Engineer: The target is a bacterial nucleoside 2-deoxyribosyltransferase.

Target sequence: MAMSEDQKECFVIMPISDAEGYDKGHFTRVYYDIIKPAVESAGHKPIRADEVVSSNLIQLDIVERLIYAPLAICDISSRNPNVFYELGIRHAFNKPVVLMKDNVTPNAFDISSFRYIEYTKEMGYRDVTSAIKQLKEFILSTVNDWNIDKGVNSIIKLLPDNKENPTNLISEFILQEAQQLCKDLNSKNLFLLEDLFKDRLNSLEQLCITKSDKLVCEYLRSKFHFQYKNQIFISE

Starting minibinder sequence: SKIEELIRDWNKIRERFARIMGKLSRQFIRAIAAGDVDRAEEVLREYQRRLREFDRARAEFLRELRRLIREEIRRRGQ

This is the structural model for those sequences.
Amino acid sequence: MAMSEDQKECFVIMPISDAEGYDKGHFTRVYYDIIKPAVESAGHKPIRADEVVSSNLIQLDIVERLIYAPLAICDISSRNPNVFYELGIRHAFNKPVVLMKDNVTPNAFDISSFRYIEYTKEMGYRDVTSAIKQLKEFILSTVNDWNIDKGVNSIIKLLPDNKENPTNLISEFILQEAQQLCKDLNSKNLFLLEDLFKDRLNSLEQLCITKSDKLVCEYLRSKFHFQYKNQIFISE
Amino acid sequence: SKIEELIRDWNKIRERFARIMGKLSRQFIRAIAAGDVDRAEEVLREYQRRLREFDRARAEFLRELRRLIREEIRRRGQ
């Protein structure tokens, strides 16, 4: 089961230091009062850049998380140059990011093509409660939108179609399970299903009988590896 | 910038591998559907060989990206 340790992390890109025009500790309050509650209530583990300081190579850990974290939140308030730099890296890898901005920060770029929420800089009680709810809903919506089928399940399209299926080469059980695994491979939520996919494939391999069964299982593992590492990103 | 060029070059490499791996996937599926187990295995081994090439290319890209990020951070700290 996604036993206690399998929650996917949500990397948080935000100002760490105080900014001109903001009270001391403001962005720490944004993290603890809005971002952290929203992420945790959505079932994810928030990781802010300063929380990875225990690593000897902080900059490498930050870049690796920008590239690999399945979900990210980015607060562009105060137009911090480091935040925009990190957002640029995240965006170049076409990975999910939820934007947030306070009501006083001017738009730095055309965000109409991005999913974002707005919160109030003053962080009044009702505004904070509303921001937590909106951010949670946006996180959940972004995860669900990653369910849109973008991959190709060539095995399913070829094997069950108008051709006679050479079932004597692939066990019917393996074919059925391969079809389900191929649906998972086509899901936008592949980032969130990695451990589940690997566990199901490990179980399936124990049930392989024919040479074709084993080859199909090896193929699915190799295809998953490729698709996970080469997730759909900017192609031009 | 150097980082933008690196990312652009990496995206071209990713697209090339996607085309190669897609072609091999189609060949594998056709071999399985035809019951040609020997051909299916041959294609799968080529798929896996190309996957190892991709892994190496990705590791090189990440290493260079990390280097350029460190240079930019040092430059901005001056």

Analyst: All structures here, and all verdicts on whether binding rises, falls or holds, are computed rather than measured.

Engineer: With the starting binder as the template, is the mutant combining p.Arg45Asn, p.Leu51Tyr and p.Arg76Thr a gain or a loss for binding?

Analyst: A large predicted loss, with no reliable placement on the target. In the template's second helix, Arg45 forms a salt bridge with target Glu218, and Leu51 rests against target Ser222, His225 and Phe226. Arg76 has no lasting contact. Losing the charge pair or crowding the leucine's site could be responsible, but the three mutations cannot be separated.

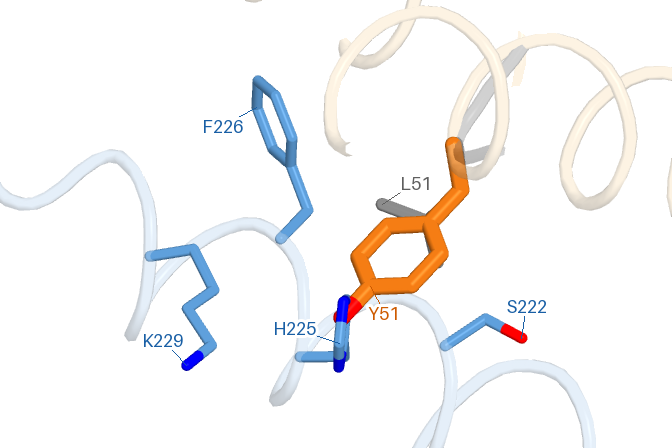
The p.Leu51Tyr site, laid onto the template's pose near target Ser222, His225, Phe226 and Lys229, with the old side chain gray, the new one orange and target residues blue. Throughout, dashed lines are the polar contacts of just the one model drawn; the text follows the consensus of the predictions, so the two can differ.

Engineer: Briefly: p.Arg30His and binding?

Analyst: No appreciable effect is predicted. Neither side chain at this first-helix position holds a contact with the target. The binder shifts and its Trp10 meets target Phe233, without evident benefit, so the template stays.

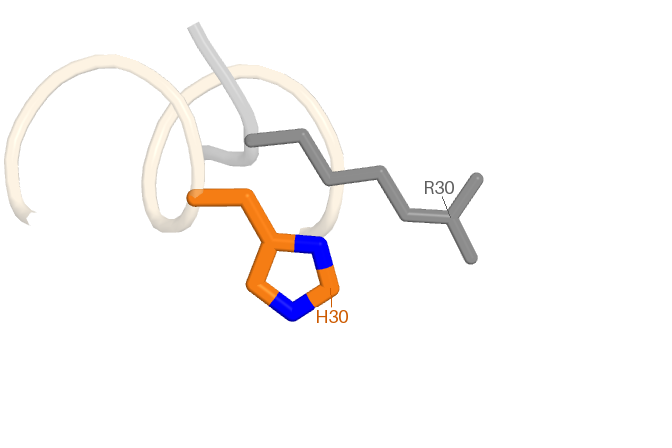
The p.Arg30His site, with no target residue near enough to draw.

Engineer: Label p.Arg66Ile as gain, loss or neutral.

Analyst: Neutral, as modelled. Arg66, in the binder's second helix, has no stable partner, whereas isoleucine reaches target Leu60 and Val63. The pose moves, and binder Arg58 pairs with target Glu64. However, the hydrogen bonds from binder Arg14 to target Asn230 and from Arg58 to the backbone of target Lys229 disappear. The gains and losses may cancel.

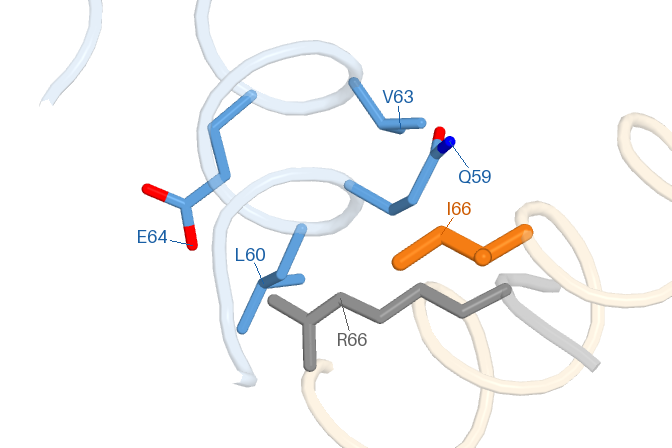
The p.Arg66Ile site beside target Gln59, Leu60, Val63 and Glu64.

Engineer: Tell me what p.Phe54Thr does to affinity for the target.

Analyst: It leaves predicted affinity about unchanged. The second-helix phenylalanine lies against target Phe226, Lys229 and Asn230, and the smaller threonine keeps only Phe226. The binder shifts and loses the same two hydrogen bonds, although Arg58 also moves away from the like charge of target Lys229. A ring seems optional here.

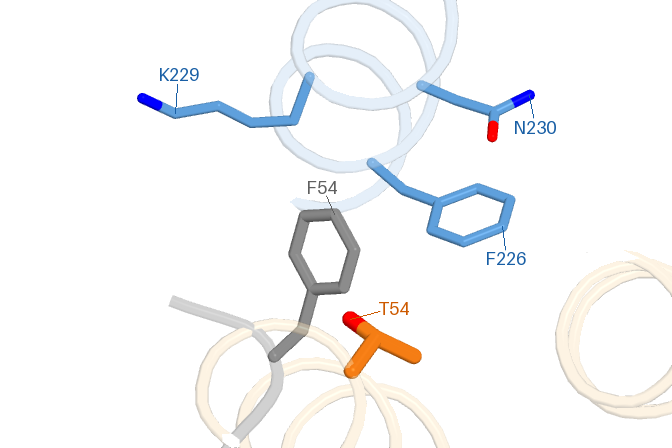
The p.Phe54Thr site with target Phe226, Lys229 and Asn230.

Engineer: In your view, do p.Phe17Trp, p.Met21Lys and p.Arg70Leu together make a gain or a loss?

Analyst: Seemingly a large loss, and the prediction finds no dependable binding arrangement. Phe17 and Met21, a turn apart on the binder's first helix, both cover target Phe226 in the template, while Arg70 has no regular partner. Extra bulk or a positive charge may disturb that patch, but no single mutation can be blamed.

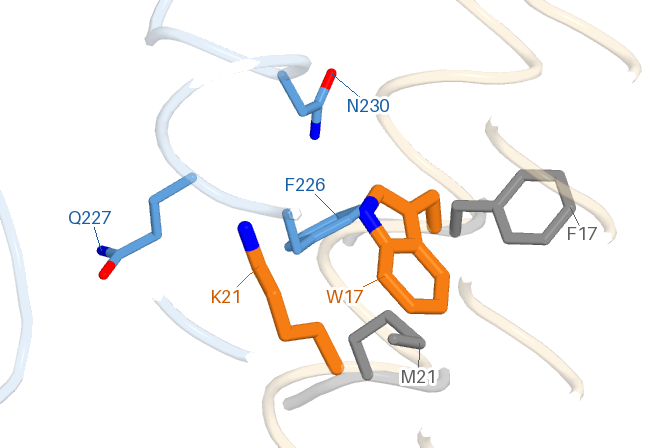
The p.Met21Lys and p.Phe17Trp sites, laid onto the template's pose near target Phe226, Gln227 and Asn230.

Engineer: And p.Phe17Leu, in brief?

Analyst: Essentially no effect on computed binding. Leucine gives up the ring's contact with target Phe226, but the pose adjusts and binder Ala18 settles against that residue, perhaps compensating. The template keeps Phe17.

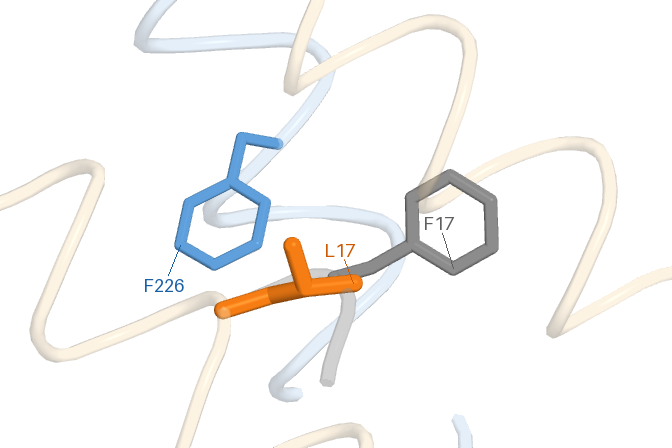
The p.Phe17Leu site next to target Phe226.

Engineer: How would you label p.Phe28Tyr: gain, loss or neutral?

Analyst: A predicted loss. Phe28, on the binder's first helix, nestles against target Leu215, Val216 and Tyr219. Tyrosine keeps the Tyr219 contact but trades its packing against the other two for hydrogen bonds to their backbone. Binder Leu62 gains target Phe233, while Arg14 loses its bond to target Asn230 and Tyr47 leaves target Tyr219. A hydroxyl probably suits this greasy site poorly, since burying it means stripping away its water.

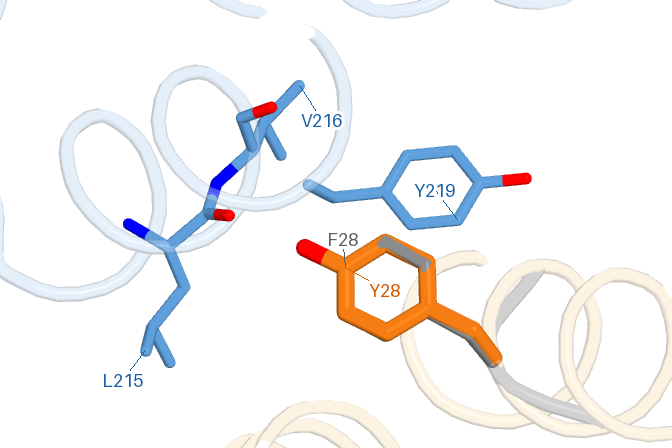
The p.Phe28Tyr site with target Leu215, Val216 and Tyr219, the old binder laid onto the new pose.

Engineer: What does p.Ile29Phe do to affinity?

Analyst: It raises predicted affinity, and this mutant becomes the template. Isoleucine at this first-helix position touches target Leu158. With phenylalanine the binder repositions, and the ring lies against target Leu175, Cys182 and Tyr219. The broader side chain plausibly fills a hydrophobic space between target helices.

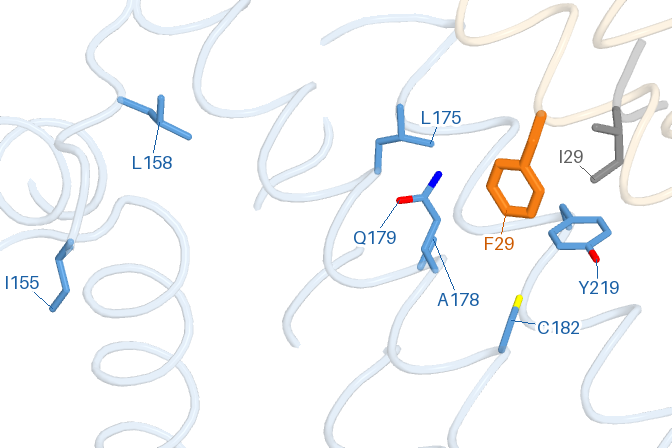
The p.Ile29Phe site among target Ile155, Leu158, Leu175, Ala178, Gln179, Cys182 and Tyr219.

Engineer: Is p.Ser25Gly a gain or a loss for binding?

Analyst: A gain, by prediction, and it joins Phe29 in the template. Ser25, a turn earlier in the binder's helix, presses against target Tyr219 and hydrogen-bonds to it, whereas glycine only grazes it. The contacts do not explain the improvement, especially as glycine usually destabilizes helices. Extra room for the target's ring is one possibility.

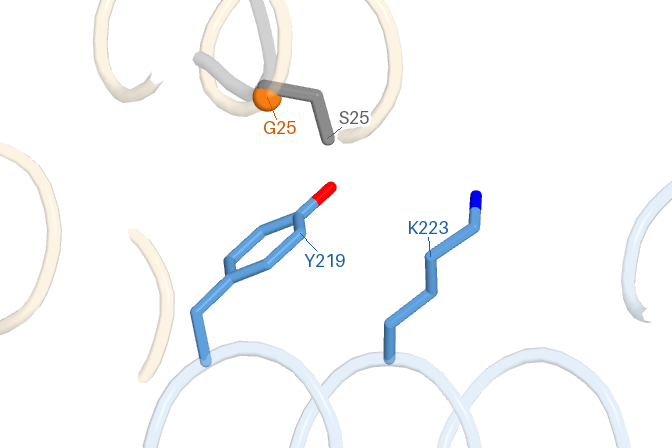
The p.Ser25Gly site near target Tyr219 and Lys223.

Engineer: Briefly: p.Ile13Val and binding?

Analyst: No real change is expected. Neither residue at this first-helix position engages the target, so trimming one carbon probably matters little. Ile13 stays.

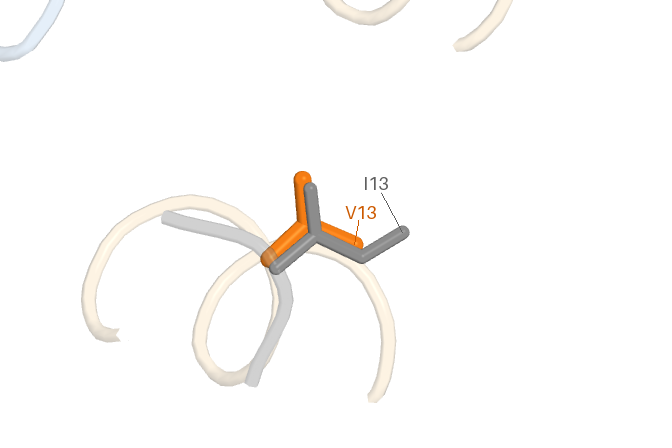
The p.Ile13Val site, with no target residue close enough to show.

Engineer: Classify p.Phe54Tyr as gain, loss or neutral.

Analyst: Neutral in the prediction. Tyrosine still lies against target Phe226 and Asn230, adds a hydrogen bond to Asn230 and lets go of target Lys229. Together with the threonine mutant, this suggests a tolerant binder position. Phe54 remains.

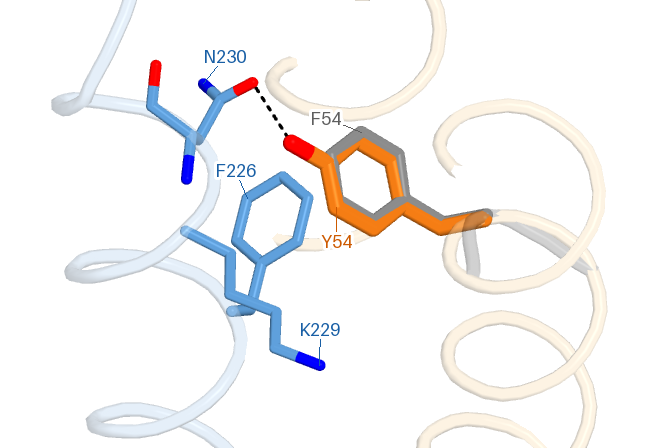
The p.Phe54Tyr site alongside target Phe226, Lys229 and Asn230.

Engineer: Tell me how p.Leu44Arg affects affinity.

Analyst: It lowers computed affinity. Leu44, in the binder's second helix, fits against target Leu215, Glu218 and Tyr219. Arginine keeps only Glu218, forming a salt bridge with it, and binder Gln48 loses its hydrogen bond to that glutamate. The new charge pair apparently cannot repay the lost hydrophobic packing, perhaps because binder Arg45 already partners Glu218.

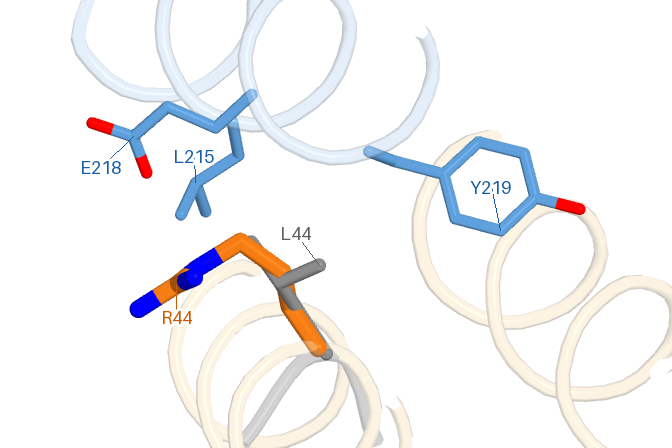
The p.Leu44Arg site facing target Leu215, Glu218 and Tyr219.

Engineer: On the current template, with Gly25 and Phe29, is p.Phe28Tyr a gain or a loss?

Analyst: A large predicted loss. Tyrosine again hydrogen-bonds to the backbone of target Leu215 and Val216, and it packs against Val216 and Tyr219 but no longer Leu215. Binder Phe29 also loses target Ala178, and Ile32 loses target Val216. Accommodating the hydroxyl seems to disrupt the neighboring hydrophobic contacts. Both backgrounds favor Phe28.

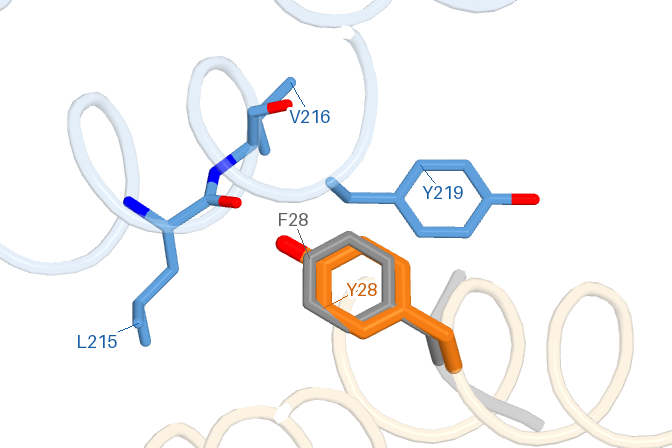
The p.Phe28Tyr site with target Leu215, Val216 and Tyr219.

Engineer: In short, what about p.Ala18Val, p.Met21Asp and p.Leu65Tyr together?

Analyst: They improve modelled binding, and all three enter the template. On the binder's first helix, Asp21 keeps methionine's contact with target Phe226 and adds a salt bridge to target Lys223. Val18, like alanine, only brushes target Phe226 and Asn230, and position 65 has no persistent contact before or after. Binder Phe29 gains target Gln179, while Leu51 loses target His225. The salt bridge is an attractive explanation, but this mutant does not isolate it.

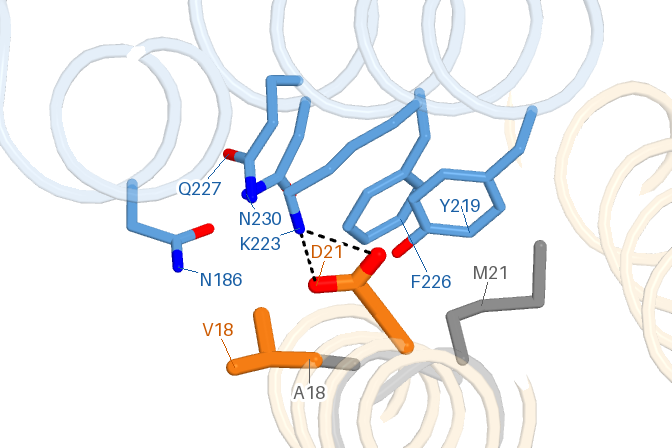
The p.Met21Asp and p.Ala18Val sites near target Asn186, Tyr219, Lys223, Phe226, Gln227 and Asn230.

Engineer: Gain, loss or neutral for p.Val37Leu, p.Leu44Ser and p.Leu62Tyr combined?

Analyst: A computed loss. All three sit in the binder's second helix. Leu37 extends valine's contact with target Lys211 to Ser212 and Leu215, and Tyr62 leans on target Phe233, which leucine hardly reaches. Ser44, however, abandons target Glu218 and Tyr219, and binder Gln48 again loses its bond to Glu218. Given the arginine mutant, removing Leu44 is the likeliest cause, though the other mutations may contribute.

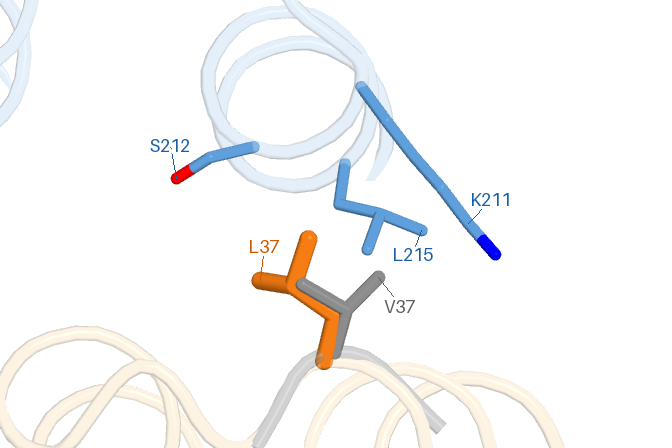
The p.Val37Leu site beside target Lys211, Ser212 and Leu215.

Engineer: What happens to affinity with p.Phe17Tyr?

Analyst: It is expected to stay about level. Both rings rest on target Phe226, and the hydroxyl finds no new partner. Unlike position 28, this binder site seems to tolerate tyrosine. The template is unchanged.

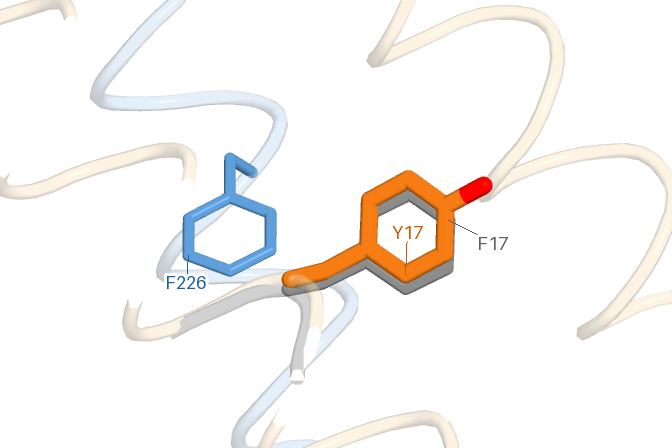
The p.Phe17Tyr site against target Phe226.

Engineer: Do you see the reversions p.Val18Ala, p.Asp21Met and p.Phe29Ile, made together, as a gain or a loss?

Analyst: A loss, according to the prediction. Phe29 contacts target Leu175, Ala178, Gln179, Cys182 and Tyr219, whereas isoleucine merely skims Tyr219. Met21 keeps target Phe226 but cannot pair with Lys223, and position 18 remains marginal. The pose shifts, and binder Leu51 regains target His225. This agrees with the earlier gain from Phe29 alone, but leaves the share due to Asp21 unresolved.

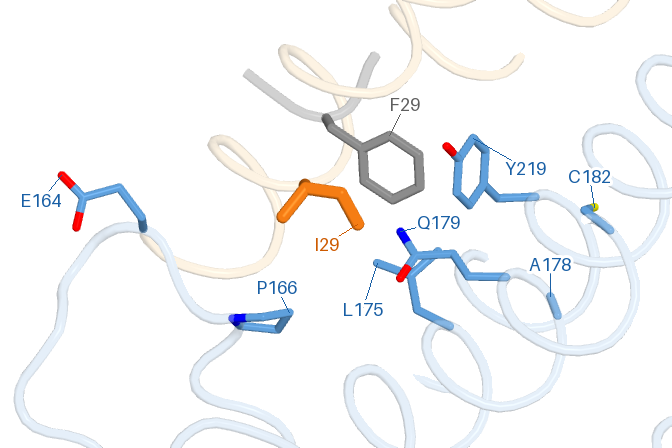
The p.Phe29Ile site with target Glu164, Pro166, Leu175, Ala178, Gln179, Cys182 and Tyr219.

Engineer: Briefly: p.Ala57Asp and binding?

Analyst: No notable effect is predicted. Neither residue at this second-helix position holds on to the target. Binder Phe54 loses its contact with target Lys229, which also seemed dispensable in the position 54 mutants. Ala57 stays.

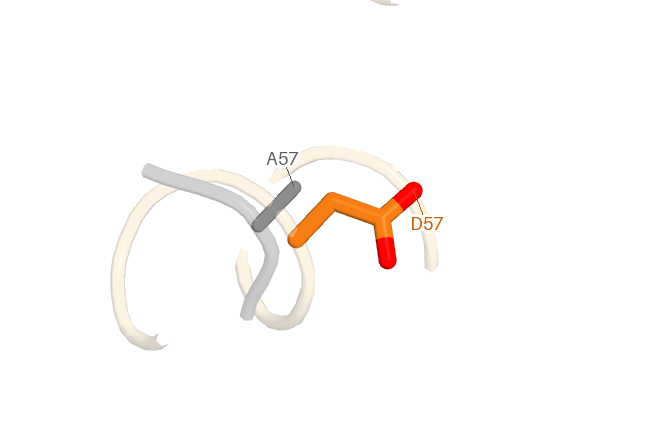
The p.Ala57Asp site, with no target residue within drawing range.

Engineer: Which design comes out best overall?

Analyst: The template carrying p.Ala18Val, p.Met21Asp, p.Ser25Gly, p.Ile29Phe and p.Leu65Tyr. It is predicted to bind far better than the starting design, with a confidently modelled interface.

Final sequence: SKIEELIRDWNKIRERFVRIDGKLGRQFFRAIAAGDVDRAEEVLREYQRRLREFDRARAEFLREYRRLIREEIRRRGQ

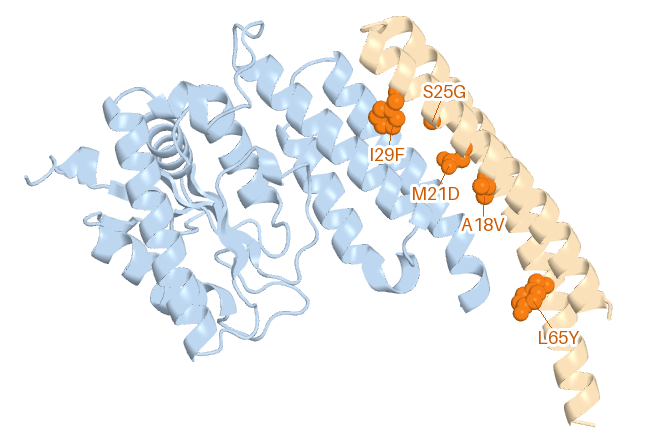
The final complex, with the target pale blue, the binder pale orange and side chains that differ from the start as orange spheres.

Engineer: So what does this target want from a binder?

Analyst: The predictions favor hydrophobic side chains gathered around target Tyr219. That means binder Phe28 against target Leu215 and Val216, Phe29 reaching toward target Leu175 and Cys182, and Leu44 beside target Glu218. With Phe29 present, they also prefer glycine to serine at binder position 25.

A second patch surrounds target Phe226, covered by binder positions 17, 21, 51 and 54. It appears more forgiving, accepting leucine or tyrosine at 17 and threonine or tyrosine at 54. The best model also pairs binder Asp21 with target Lys223, Glu41 with target Lys211 and Arg45 with target Glu218, while binder Gln48 hydrogen-bonds to target Glu218 and Ser222. None of these polar residues is tested alone.

The predictions disfavor tyrosine at binder position 28 and arginine, and probably serine, at 44. The two combinations that leave no reliable pose, involving positions 45 and 51 or 17 and 21, also call for caution. Single changes at positions without target contacts do little, and a new hydrogen bond or salt bridge is not predicted to help when it costs the hydrophobic packing near target Tyr219.